The target was a putative dihydroneopterin aldolase from Ferrimicrobium.

Target sequence: MSDVIEIARIELMTHVGLTEAERSTPQPIVIGIRLILDIERGQRDYLGATFDYAVIDRVIPTALMPAPRLLETLAERIIDGIVRDADCTRVDTIEVSVTKCKPPLELICDGVTVTLATQLRDDSAAAQS

Starting minibinder sequence: NEEERIIEVLKIIMYAYFAFYGPPSEARAEKLRKALKRAKKHFSREELEEILEEFLAEMDEEDREDFIEKIMELFDEV

A model of the two together, with the target as the first chain:
Amino acid sequence: MSDVIEIARIELMTHVGLTEAERSTPQPIVIGIRLILDIERGQRDYLGATFDYAVIDRVIPTALMPAPRLLETLAERIIDGIVRDADCTRVDTIEVSVTKCKPPLELICDGVTVTLATQLRDDSAAAQS
Amino acid sequence: NEEERIIEVLKIIMYAYFAFYGPPSEARAEKLRKALKRAKKHFSREELEEILEEFLAEMDEEDREDFIEKIMELFDEV
Repeated sequence: MSDVIEIARIELMTHVGLTEAERSTPQPIVIGIRLILDIERGQRDYLGATFDYAVIDRVIPTALMPAPRLLETLAERIIDGIVRDADCTRVDTIEVSVTKCKPPLELICDGVTVTLATQLRDDSAAAQS
Repeated sequence: NEEERIIEVLKIIMYAYFAFYGPPSEARAEKLRKALKRAKKHFSREELEEILEEFLAEMDEEDREDFIEKIMELFDEV
């Protein structure tokens, strides 16, 4: 697990939340996606050597409908969508973070972030070749 | 195909949320405009409005009407 593709700070407004107040007004969220993978390095300059992250343009809209209640649900939907719609054969781990920029807390903070990670390959089992 | 049509509507909703409720962003406004321009090739005005009503059914009724009205005004302009 040495190479990483990161799609950083996907900024959205959406109706994510548990309370009716949160769900009645669009909330600012930030999504980050990290893929830990094997990028085919060297003398080829072509899409097949890497991960086609353009799939995110369809995964994110799909994950937002219907509007999830939990940030964890949104993160899980994004992971599942990547696995469903993309070629993940080179991918070891998908990590998705979702930040609620205005959490319902009295404390002043930059947000609450949930991070989920799914391991697609077990390095101890996949070390050959 | 029908899956691609649904994804395009979802993109419109996503870009519209940002354009109407988020901080000003020319890049996001352009993405909304381009998505609506593509939609003209695949949906009648009535079809798009009906699909938006279905997808946004959980939204407060008054806010939903305003949101969809703004989308359809832009649809007419592009």

All structures and binding outcomes described here were computed, and none was measured.

Trial 1 applied K11E+M14L+D63E to the starting binder, which served as the template, the best design so far. In the binder's first helix, K11 lay against target D57, and M14 against target L12, P61 and L64. In its fourth helix, D63 grazed target S24. The swaps were predicted to impair binding, and the variant could not be placed reliably on the target. A new negative charge near D57, or a branched leucine in place of flexible methionine, may have been responsible.

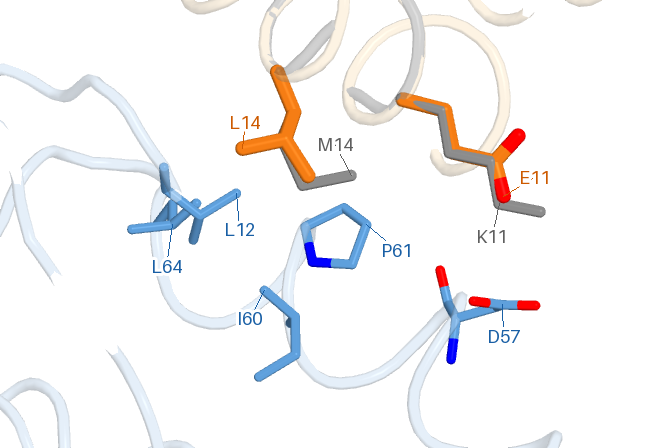
Binder M14L and K11E are overlaid on the earlier pose near target L12, D57, P61 and L64, with old side chains gray, new ones orange and target residues blue. In every panel, a dashed line is a polar contact in that particular model; only those that persist from model to model count as bonds in the text.

Trial 2 combined I7E+R28Y+F55W. Binder I7 rested on target R58, binder R28 in the second helix hydrogen-bonded to the backbone of target E11, and binder F55 in the third brushed target M65. The swaps were predicted to render the binder less potent than the template, and its position became uncertain. Losing a nonpolar contact or the arginine's hydrogen bond could have been costly, but neither change was isolated.

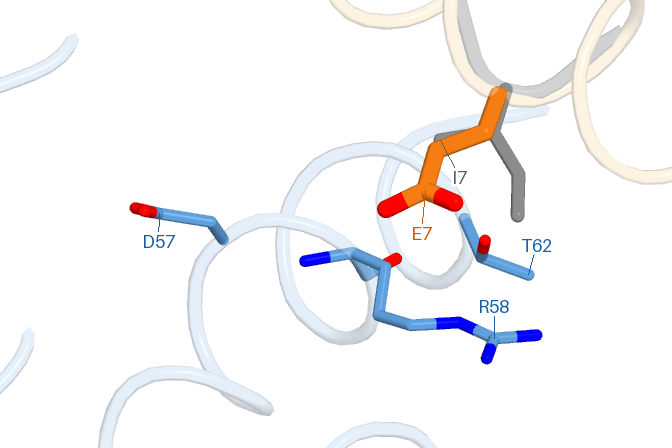
Binder I7E is overlaid on the earlier pose beside target D57, R58 and T62.

Trial 3 made the single swap H42Y, at a position in the binder's second helix that had no steady contact with the target. Predicted affinity was reduced, and no dependable binding arrangement emerged. The contacts did not explain this result.

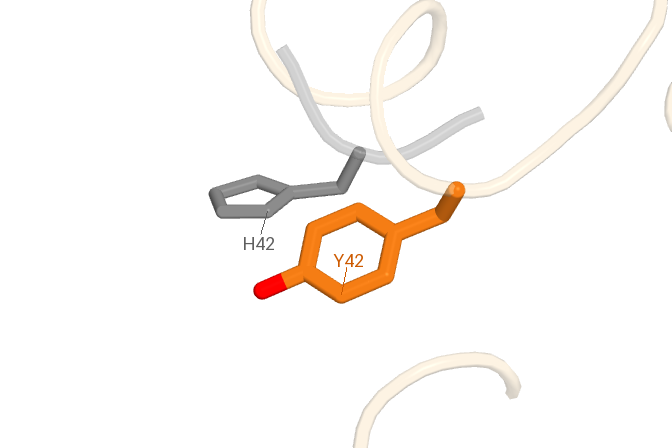
Binder H42Y is shown with no target residue close enough to be drawn.

Trial 4 tested Y21M in the binder's first helix, where the tyrosine lay against P26 in a target loop. Carrying this swap, the binder was expected to interact more weakly than the template did, and it had no well-defined pose. Aromatic rings stack favorably on proline, and methionine may have been a poor substitute for that flat surface.

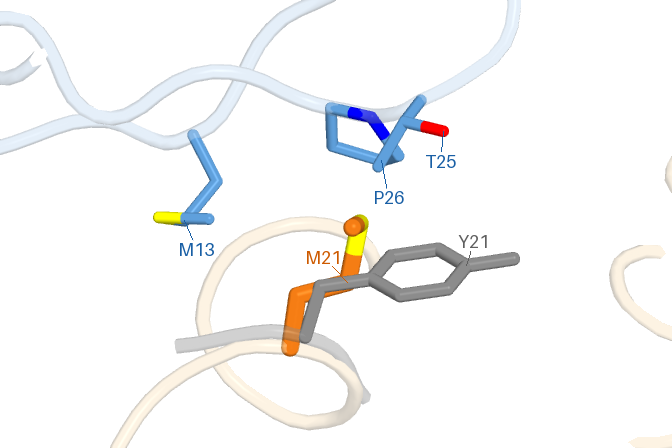
Binder Y21M is overlaid on the earlier pose near target M13, T25 and P26.

Trial 5 introduced Y21H+R28I+F55Y, replacing the binder's ring against target P26, its hydrogen bond donor to target E11 and its light contact with target M65. Owing to these swaps, the modelled complex weakened, and its geometry was left in doubt. Isoleucine could not supply the arginine's hydrogen bond, although the smaller ring at 21 or the added hydroxyl at 55 might also have mattered.

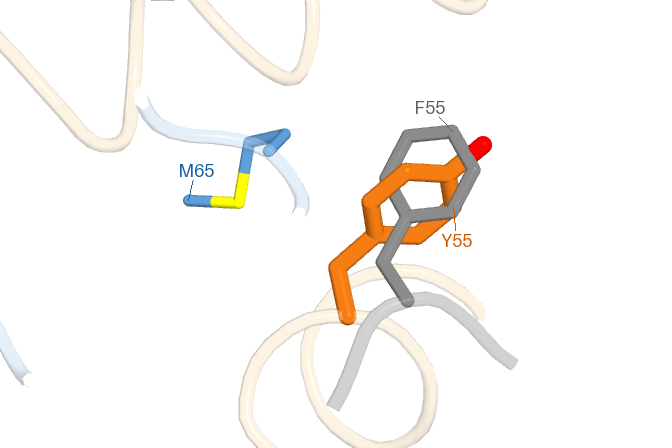
Binder F55Y is shown beside target M65.

Trial 6 brought together K11N+Y17I+D63S. Binder K11 touched target D57, binder Y17 in the first helix lay across target M13 and H15, and binder D63 skimmed target S24. The substitutions reduced predicted affinity and gave no trustworthy pose. Each shortened a side chain, so the binder may have lost reach, though no one swap could be blamed.

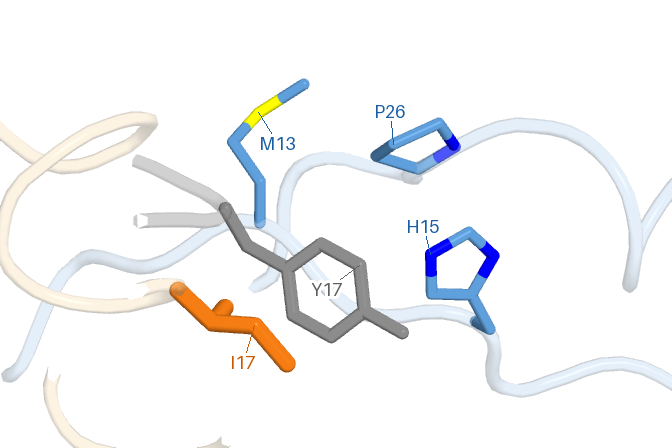
Binder Y17I is shown with target M13, H15 and P26.

Trial 7 took D63E alone, lengthening the binder aspartate that just reached target S24. The swap was predicted to improve binding, and the variant became the template. The glutamate made light contact with target H15 and P26 as well as S24, while binder K11 lost its contact with target D57. An extra methylene plausibly carried the same charge closer to the histidine. The result also suggested that the loss in trial 1 had come from K11E, M14L or both.

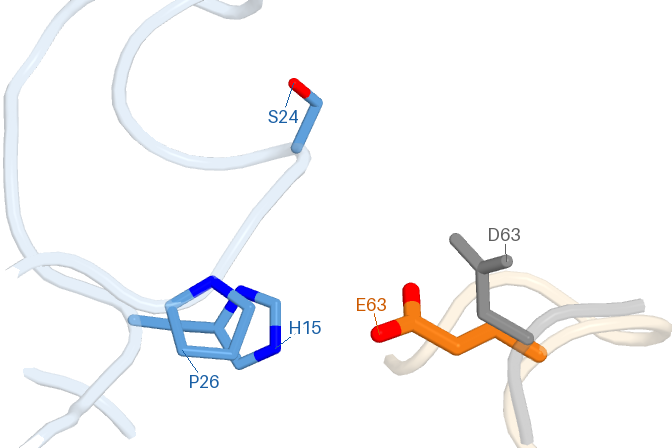
Binder D63E is shown with target H15, S24 and P26.

Trial 8 added E3Y+F18Y+Y21M, all in the first helix of the new template. Binder E3 formed a salt bridge with target R58, binder F18 lay on the target strand at E11 and L12, and binder Y21 touched target M13 and P26. The swaps were predicted to make the binder far less potent, and it could not be positioned with any certainty. Y21M had already been unfavorable alone, making it a likely contributor, while the effects of the other two remained unresolved.

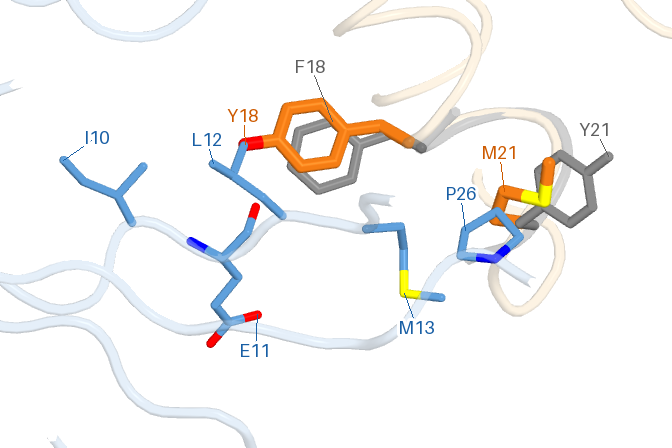
Binder F18Y and Y21M are overlaid on the earlier pose near target E11, L12, M13 and P26.

Trial 9 tested F18L, exchanging the binder ring that covered target E11 and L12 for a smaller aliphatic group. Computed affinity was essentially unchanged, and the template was retained. Leucine kept the contact with target L12 and gave up the one with E11, which suggested that this position did not need an aromatic ring.

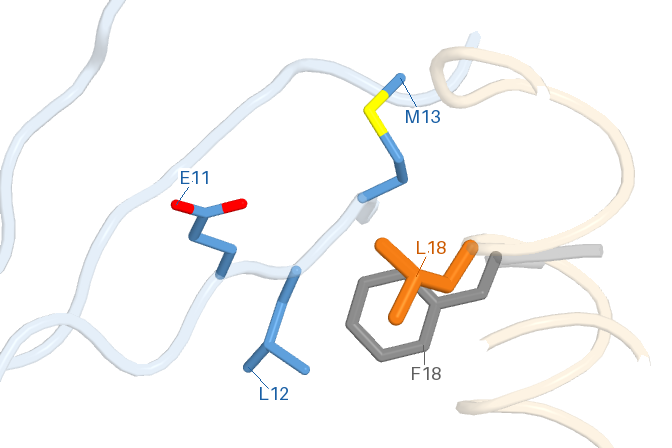
Binder F18L is shown with target E11, L12 and M13.

Trial 10 placed M14W where the binder's methionine sat among target L12, P61 and L64. Carrying tryptophan, the binder formed a much weaker predicted interaction than the template, with no settled pose. The rigid indole was probably too bulky for this nonpolar site. Since M14L had also appeared in an unfavorable combination, the site may have depended on a slender, unbranched chain.

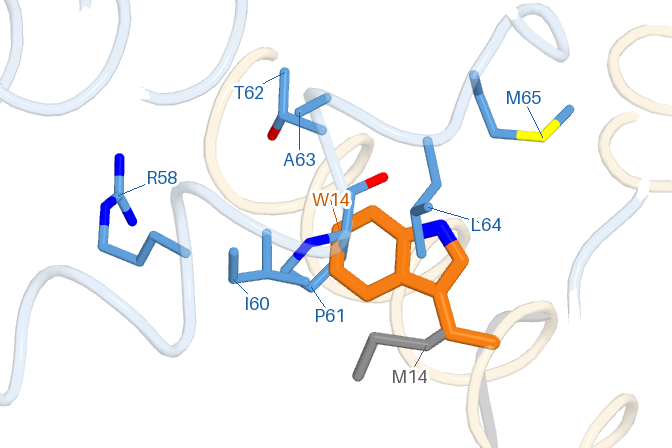
Binder M14W is overlaid on the earlier pose among target residues including I60, P61, L64 and M65.

Trial 11 made the swap K11S, at a binder lysine that now rested on target P61. The computed complex weakened greatly, and the binder's placement became unreliable. Serine lacked both the hydrocarbon stem that could cover the proline and the positive charge that could complement nearby target D57. Either loss might have accounted for the result.

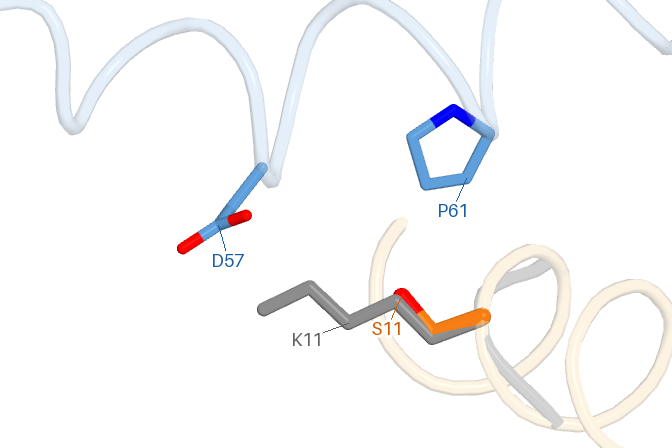
Binder K11S is overlaid on the earlier pose near target D57 and P61.

Trial 12 used E3Q to remove the charge from a binder glutamate paired with target R58. The substitution was about neutral for predicted affinity and was not carried forward. Glutamine only brushed the arginine, and the salt bridge was gone. That ion pair, near the end of the binder's helix, apparently contributed little, as is common for charges accessible to water.

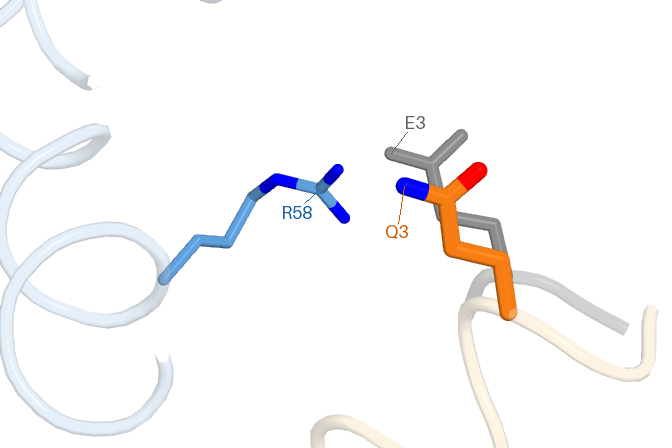
Binder E3Q is shown beside target R58.

Trial 13 tested R28F, where the binder's arginine made a salt bridge with target E11. The swap was expected to impair binding severely, and it left no credible pose. Phenylalanine could neither balance the glutamate's charge nor donate a hydrogen bond to its backbone. The tyrosine and isoleucine tried here earlier had also been uncharged, consistent with a need for a long, positively charged donor.

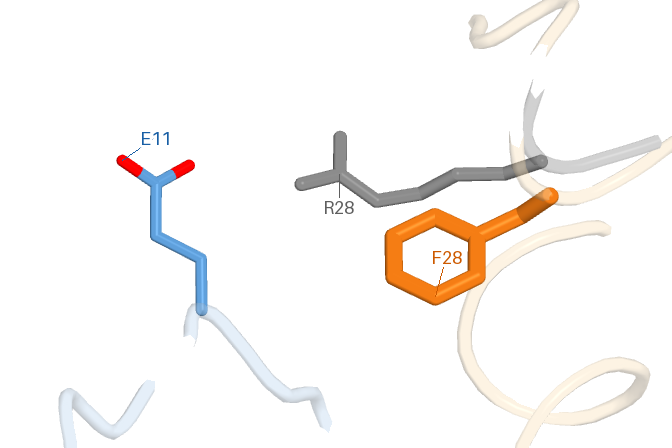
Binder R28F is overlaid on the earlier pose beside target E11.

Trial 14 combined I7M+Y21F+F55V. Binder I7 leaned on target R58, binder Y21 on target M13 and P26, and binder F55 lightly on target M65. Relative to the template, the variant was expected to be far less potent, and its pose was indeterminate. The swaps removed a branch, a hydroxyl and a ring, respectively, and their effects could not be separated. Keeping an aromatic ring at 21 was evidently not enough in this combination.

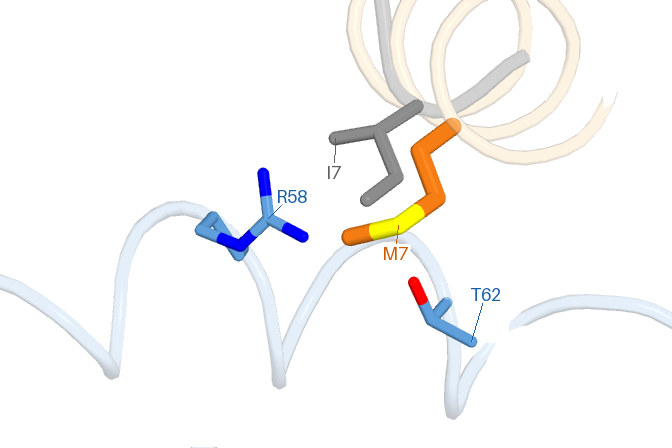
Binder I7M is overlaid on the earlier pose near target R58 and T62.

Trial 15 returned to the binder lysine against target P61 with K11Q. Predicted affinity was sharply reduced, and again the binder had no reliable placement. Glutamine preserved more of the length than serine had, yet fared similarly. Every replacement tried here was shorter than lysine and lacked its positive charge, so full reach, charge or both appeared to matter.

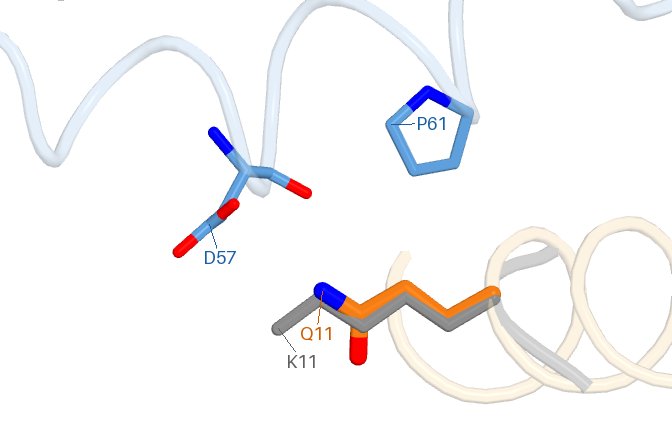
Binder K11Q is overlaid on the earlier pose near target D57 and P61.

Trial 16 tested Y17M, at a binder tyrosine that then touched target M13, H15 and P26. Carrying this swap, the binder formed a much stronger predicted interaction, and the variant became the template. Methionine kept the same partners, and binder E4 gained a salt bridge with target R58 at the other end of the helix. A flexible chain may have fitted the surface better than the ring and let the whole helix settle. Isoleucine, part of the unfavorable trial 6, would have offered less reach and flexibility.

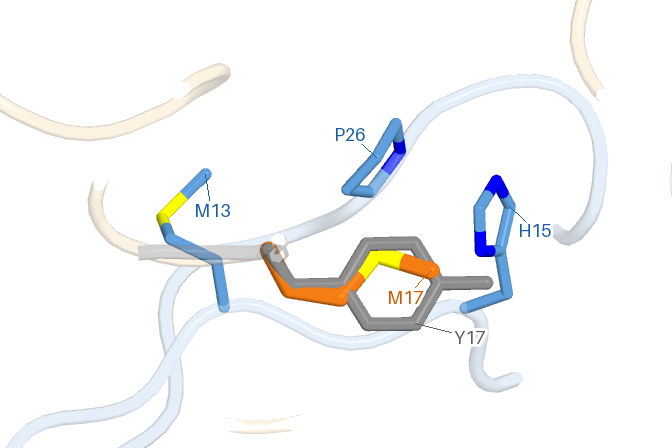
Binder Y17M is shown with target M13, H15 and P26.

Trial 17 introduced F18N+A19V+D76E. Binder F18 lay along target E11, L12 and M13, whereas binder A19 in the first helix and D76 in the fourth had no lasting target contact. The modelled complex strengthened, and all three swaps entered the template. Asparagine stayed against target L12 and hydrogen-bonded to the backbone of target M13, while the other two new residues remained out of contact. Binder Y21 regained contact with target M13 and binder R28 its salt bridge with target E11, although binder M17 lost target P26. An amide is well suited to pairing with exposed strand backbone, which offered a plausible explanation, but F18N was never tested alone.

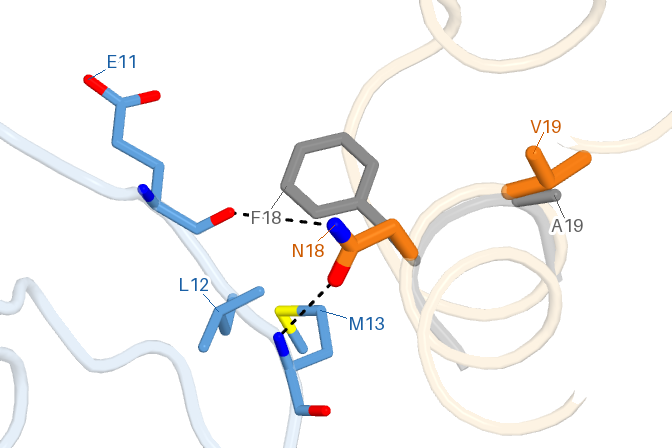
Binder F18N and A19V are shown with target E11, L12 and M13.

Trial 18 made the swap I7L, where the binder's isoleucine rested against target R58. The substitution left predicted affinity about the same, and the template stood. Leucine maintained the contact, suggesting that either branched isomer could cover the hydrocarbon part of the arginine.

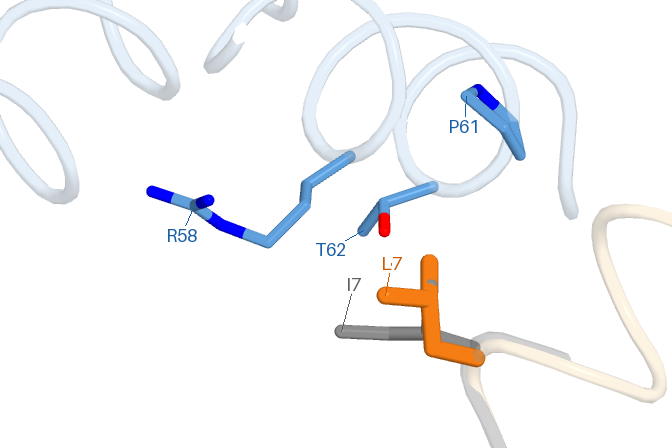
Binder I7L is shown with target R58, P61 and T62.

Trial 19 combined I7L+D66E+I68V. Binder I7 touched target R58, while D66 and I68 in the binder's fourth helix made no consistent contact with the target. The swaps made little difference to computed binding and were not kept. Leucine again lay against R58, and the other two positions stayed out of contact, as might be expected of conservative changes outside the interface.

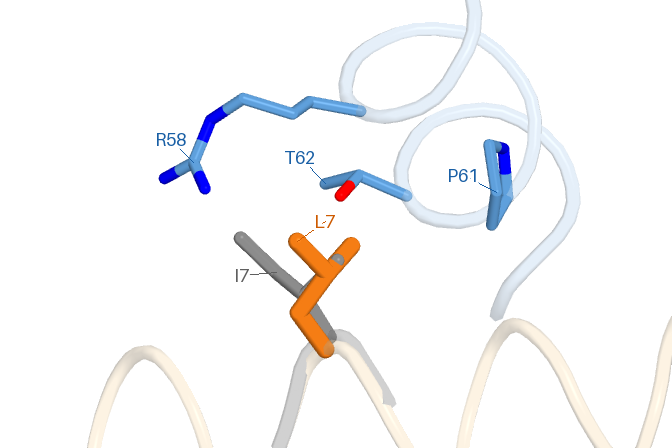
Binder I7L is shown near target R58, P61 and T62.

The best design overall was the template from trial 17, which carried Y17M+F18N+A19V+D63E+D76E. It was predicted to bind far better than the starting binder, and its interface was modelled with confidence.

Final minibinder sequence: NEEERIIEVLKIIMYAMNVFYGPPSEARAEKLRKALKRAKKHFSREELEEILEEFLAEMDEEEREDFIEKIMELFEEV

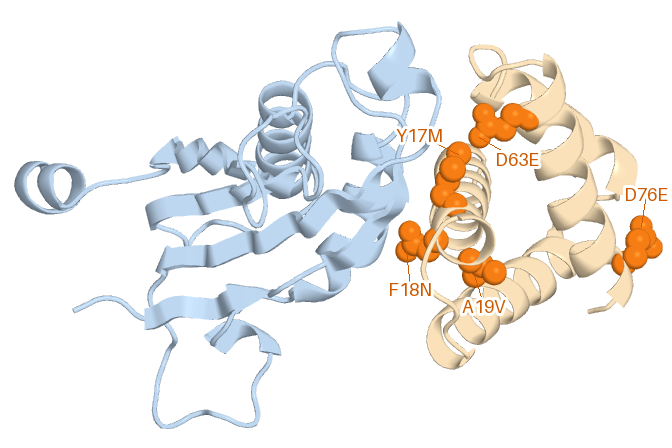
The final complex is shown with the target pale blue, the binder pale orange and the side chains that differ from the start as orange spheres.

The predictions favored a binder whose first helix laid nonpolar side chains across the target's patch of L12, P61, L64 and M65. Binder M14 sat against the first three, where slender methionine was preferred and tryptophan was strongly disfavored. Binder L10, never varied, covered target P61, T62 and M65, and binder F55, varied only in unfavorable combinations, also lay on M65. Binder position 11, against target P61, favored lysine over shorter, neutral side chains.

Around target M13, H15 and P26, the predictions favored flexible methionine at binder position 17 but tyrosine over methionine at 21. Glutamate was preferred to aspartate at binder position 63, and in the final model it hydrogen-bonded to target H15. Along the target strand, the favored arrangement had binder R28 engaging both the charge and the backbone of target E11, with binder N18 bonded to the backbone of target M13, although the asparagine's own contribution remained uncertain.

The region around target R58 was more tolerant. It accepted isoleucine or leucine at binder position 7, and although binder E3 and E4 both paired with it in the final model, and E3 with target R84 as well, the charge at 3 had seemed dispensable when tested. The changes most clearly disfavored by the predictions were added bulk at binder position 14, loss of the long basic side chains at 11 and 28, and methionine in place of the ring at 21, along with the unexplained H42Y away from the interface.